Interviewer: The target is a bacterial carboxymuconolactone decarboxylase family protein: MDTKMKELIAVGASVTANCVPCLKFHFAKAQEAGASEDEVREAVRVGRMVRKGAAGKWDEEAKSIIGQQMNSDSVSTGTNRDSAYFRA

The starting antibody Fv, with heavy (HC) and light (LC) chains each numbered sequentially, is: VH: EVQLQQSGPELVKPGASVKMSCKASGYTFTDNAMHWNKQSHGKSLEWIGYINPENGNTGYNHKFKGKATLTVDKSSSTAYMDVRTLTSEDSAVYYCGRSEEFTMDYWGQGTTLTVSS VL: DVLMTQTPLSLPVSLGDQASISCRSSQTWPEEFTAEGLEWYLQKPGQSPKLLIYKLSNRFSGVPDRFSGSGSGTDFTLKISRVEAEDLGVYYCFQAMPFPRTFGGGTKLEIK

All structures and binding effects here are predictions from modelled interfaces, not measurements.

What does HC Y50F/S99A with LC F99R do?

Designer: Predicted affinity holds about level. Both HC mutations remove hydroxyls that hydrogen-bond to target E32, though HC F50 still rests against it. LC R99, replacing an idle phenylalanine, bonds to target Q31 and the A28 backbone. Gains and losses may cancel, and the start remains the running best.

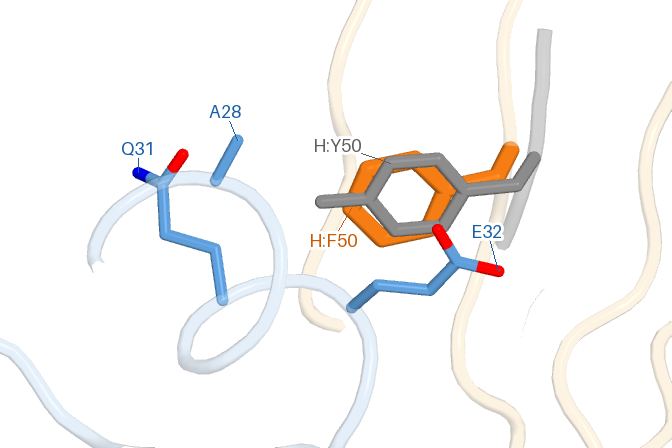
HC Y50F beside target A28, Q31 and E32, with the old side chain gray, the new orange and the target blue. The close-ups each come from a single predicted structure, whose polar contacts are dashed; the text counts only contacts that most of the models share.

Interviewer: And HC Y50N with LC F33Y/P98E?

Designer: Again, predicted affinity hardly moves. LC Y33 trades contact with target P21 for a hydrogen bond to H26, and LC E98 forms a salt bridge with target K24. But HC N50 leaves target E32 for Q31, and HC N57 exchanges its backbone partners. Nothing is kept.

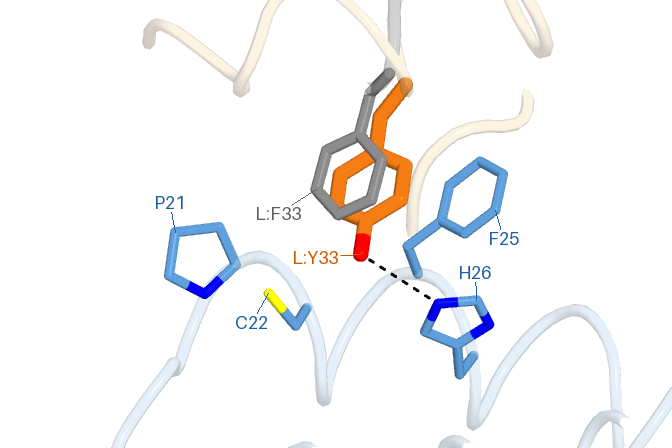
LC F33Y with target P21, C22, F25 and H26.

Interviewer: What about HC Y50F with LC F99R/R101Y?

Designer: Predicted affinity rises, making this the running best. In CDR-L3, LC R99 takes over the salt bridge to target E32 from position 101 while bonding to Q31 and the A28 backbone. LC Y101 hydrogen-bonds to target K29 and E32, and HC F50 lies against Q31 and E32. HC H35 and S99 release that glutamate. Since the first variant shares the other mutations, I suspect the arginine and tyrosine cooperate, but neither is isolated.

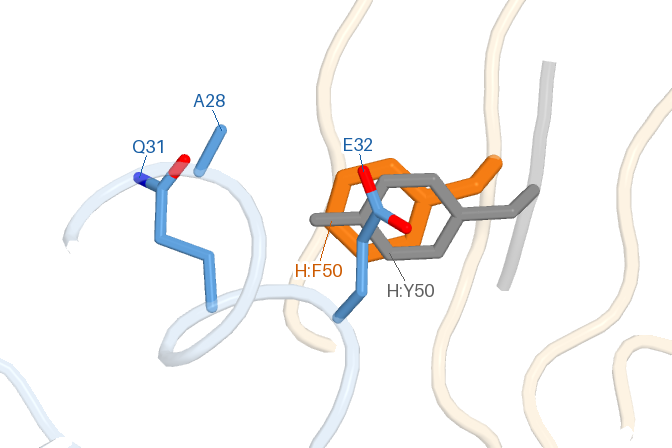
HC Y50F with target A28, Q31 and E32.

Interviewer: From there, HC N57T with LC P30N?

Designer: Predicted affinity falls sharply. In CDR-H2, the HC N57 amide bonds to the backbone of target Q31 and A35; the shorter threonine merely touches Q31. LC N30 also loses the proline's contact with target P21. Either loss could matter.

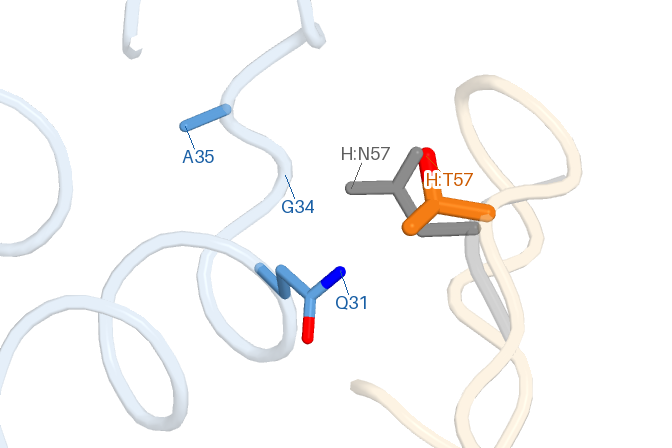
HC N57T with target Q31, G34 and A35.

Interviewer: How does HC F50Y/F102L fare?

Designer: It lowers predicted affinity. The HC F102 ring in CDR-H3 spans target T3, E7, K29, E32 and A33, and leucine misses the last two. The restored HC Y50 adds no hydrogen bond, while LC R99 loses its bond to target Q31.

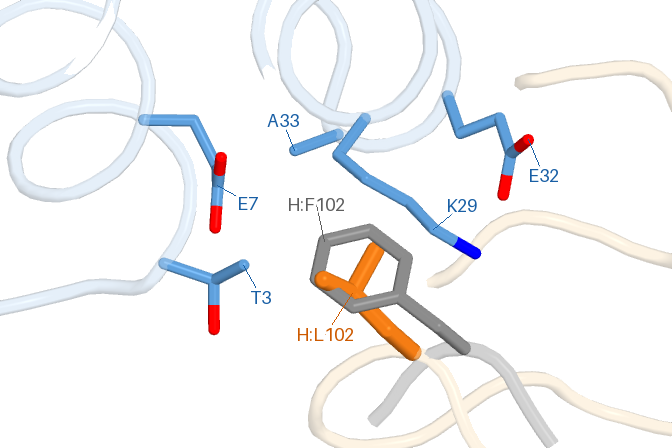
HC F102L with target T3, E7, K29, E32 and A33.

Interviewer: And HC N52S with LC W29F/R99S?

Designer: There is a large fall in predicted affinity. Serine seems too short at both sites: HC S52 loses the bond to the target E32 backbone, and LC S99 retains none of the arginine's contacts. LC W29 only grazes target P21, so its replacement probably matters less.

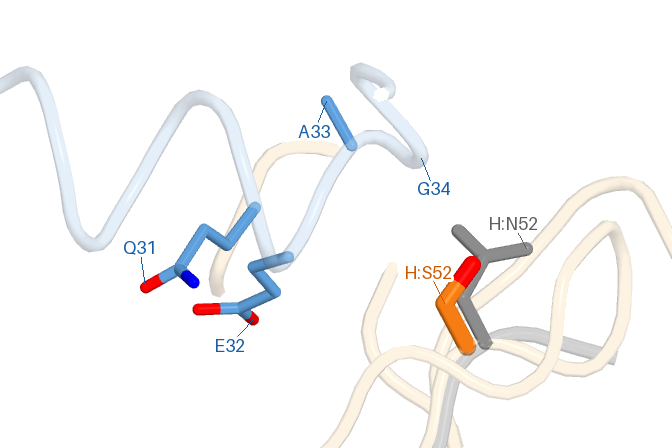
HC N52S with target Q31, E32, A33 and G34.

Interviewer: What happens with HC F102Y and LC W29E/P30K?

Designer: Predicted affinity falls steeply. HC Y102 gains a hydrogen bond to target E7 but slips off E32 and A33. Neither new charge in CDR-L1 engages the target, and the LC A96 backbone lets go of target K29. The added bond apparently cannot compensate.

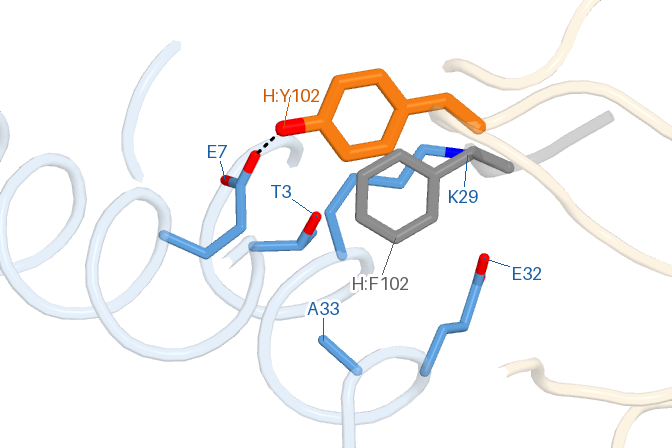
HC F102Y with target T3, E7, K29, E32 and A33.

Interviewer: HC N55Y with LC Y101H?

Designer: Predicted affinity falls a long way, and the complex cannot be modelled reliably. HC N55 normally bonds to the backbone of target G34, where a bulky ring may not fit. Histidine might also fall short of LC Y101's partners, but both ideas are conjecture.

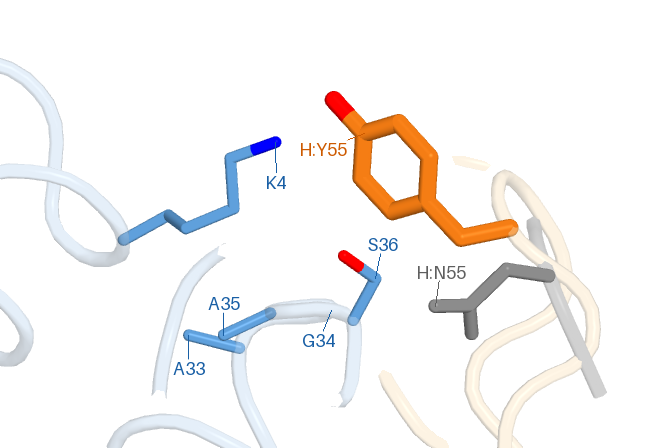
HC N55Y with target K4, A33, G34, A35 and S36.

Interviewer: Suppose we take HC N52S/F102R with LC Y101F?

Designer: That brings a heavy fall in predicted affinity, with no trustworthy binding arrangement. The mutations remove an amide and a hydroxyl that bond to target E32, and put a positive charge where a ring meets target K29. I cannot apportion the damage.

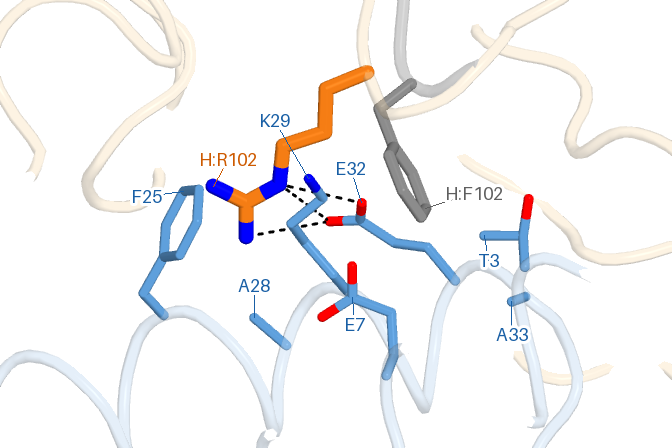
HC F102R with target T3, E7, F25, A28, K29, E32 and A33.

Interviewer: What about LC A35S/R99L/Y101R?

Designer: Predicted affinity falls. LC R101 restores its original salt bridge to target E32, but the bonds to K29 vanish, and LC L99 offers only nonpolar contact with target A28. LC position 35 stays out of contact. The arginine seems better placed at 99.

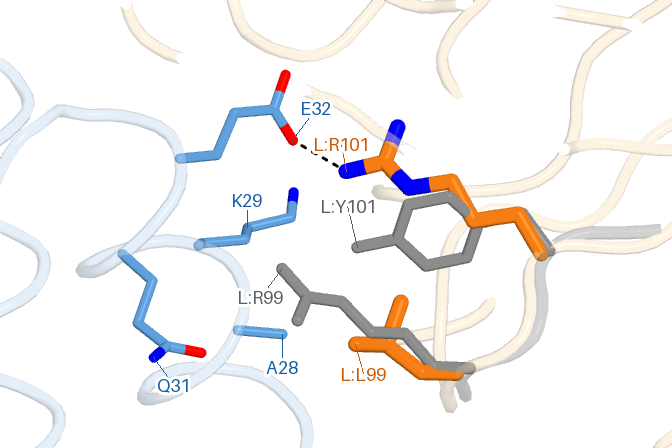
LC R99L/Y101R with target A28, K29, Q31 and E32.

Interviewer: And HC F50P/E101M with LC Y101R?

Designer: Predicted affinity falls drastically, and the binder's placement is uncertain. The rings flanking target E32 at HC 50 and LC 101 are gone, and proline may distort CDR-H2. HC E101 only brushes target T3 beforehand, suggesting a smaller role.

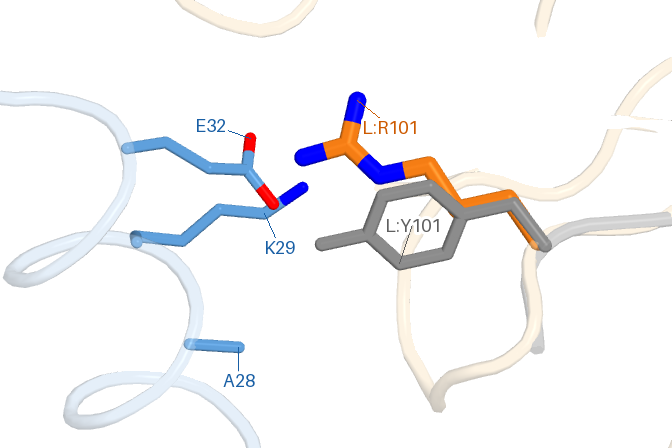
LC Y101R, overlaid on the earlier design's pose, with target A28, K29 and E32.

Interviewer: How about HC N52G with LC Y101T?

Designer: A steep fall in predicted affinity, again without a dependable model of the complex. Glycine has no side chain to bond to the target E32 backbone, and threonine, despite its hydroxyl, probably lacks tyrosine's reach toward target K29 and E32.

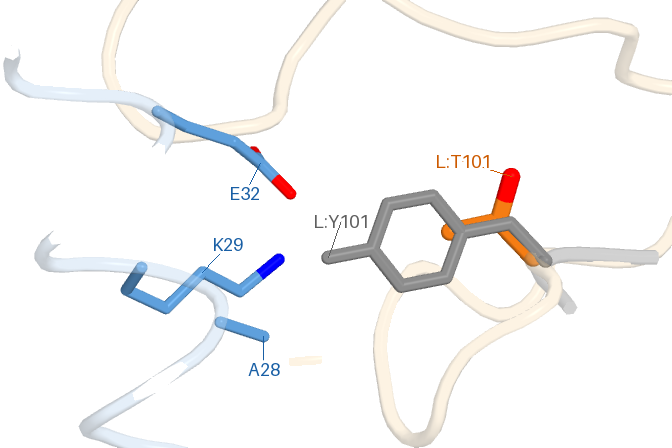
LC Y101T, overlaid on the earlier design's pose, with target A28, K29 and E32.

Interviewer: What does HC S99A with LC P98A give?

Designer: Predicted affinity rises, and this becomes the running best. Contacts don't explain it: neither position steadily touches the target before or after, and LC P30 even leaves target P21. The alanines might help the CDR3 loops settle.

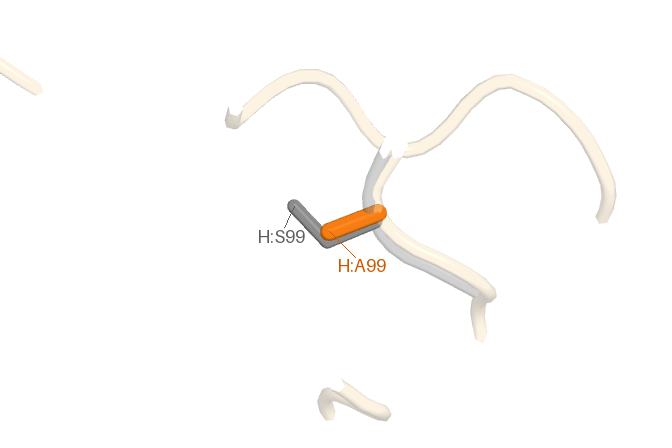
HC S99A, with no target residue near enough to draw.

Interviewer: Building on that, HC F102L with LC R99L?

Designer: Predicted affinity falls markedly. HC L102 keeps most of the ring's partners but loses target E7. LC L99 still touches target A28 but cannot form the arginine's hydrogen bonds or salt bridge, and LC Y101's bonds disappear too, suggesting these neighbors support each other.

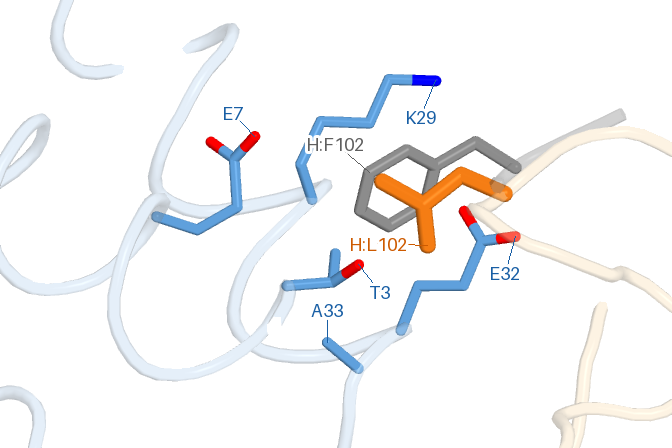
HC F102L with target T3, E7, K29, E32 and A33.

Interviewer: And HC N52L with LC M97L?

Designer: Here predicted affinity falls. HC L52 touches target E32 but cannot hydrogen-bond to its backbone, and nearby HC N55 loses target G34. LC L97 sits more closely against target F25, apparently without offsetting that.

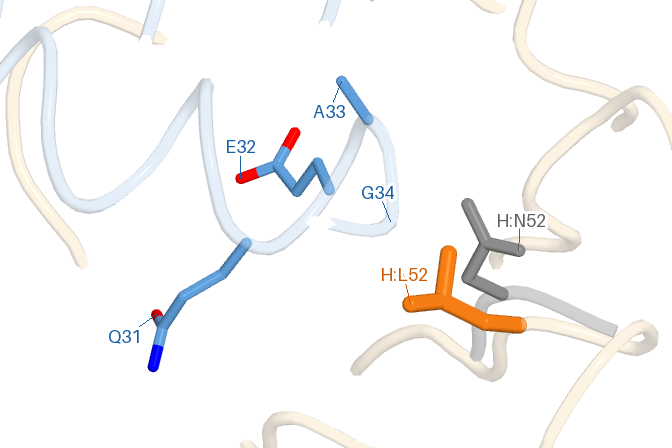
HC N52L with target Q31, E32, A33 and G34.

Interviewer: Which design is best overall?

Designer: The one carrying HC Y50F/S99A and LC P98A/F99R/R101Y. Its predicted affinity is far above the start's, with moderate confidence in the interface: VH: EVQLQQSGPELVKPGASVKMSCKASGYTFTDNAMHWNKQSHGKSLEWIGFINPENGNTGYNHKFKGKATLTVDKSSSTAYMDVRTLTSEDSAVYYCGRAEEFTMDYWGQGTTLTVSS VL: DVLMTQTPLSLPVSLGDQASISCRSSQTWPEEFTAEGLEWYLQKPGQSPKLLIYKLSNRFSGVPDRFSGSGSGTDFTLKISRVEAEDLGVYYCFQAMARPYTFGGGTKLEIK

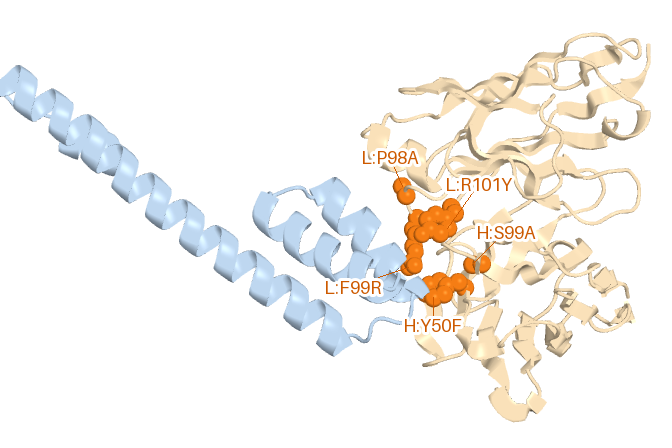
The final complex, with the target pale blue, the binder pale orange and mutated side chains as orange spheres.

Interviewer: So what does this target want?

Designer: The predictions favor surrounding target E32, near a helix's end, while also engaging A28, K29 and Q31. That means a long, positive arginine at LC 99, a hydrogen-bonding tyrosine at LC 101, and phenylalanines at HC 50 and 102. Asparagines at HC 52, 55 and 57 suit the exposed backbone running into the target's loop, while LC F33 covers target P21, C22 and F25. Alanines at HC 99 and LC 98 are favored together, for unclear reasons.

The predictions discourage replacing those asparagines, LC R99, LC Y101 or HC F102, or adding hydrogen bonds at the expense of existing contacts. Because the mutations come in groups, each single-position preference remains an inference.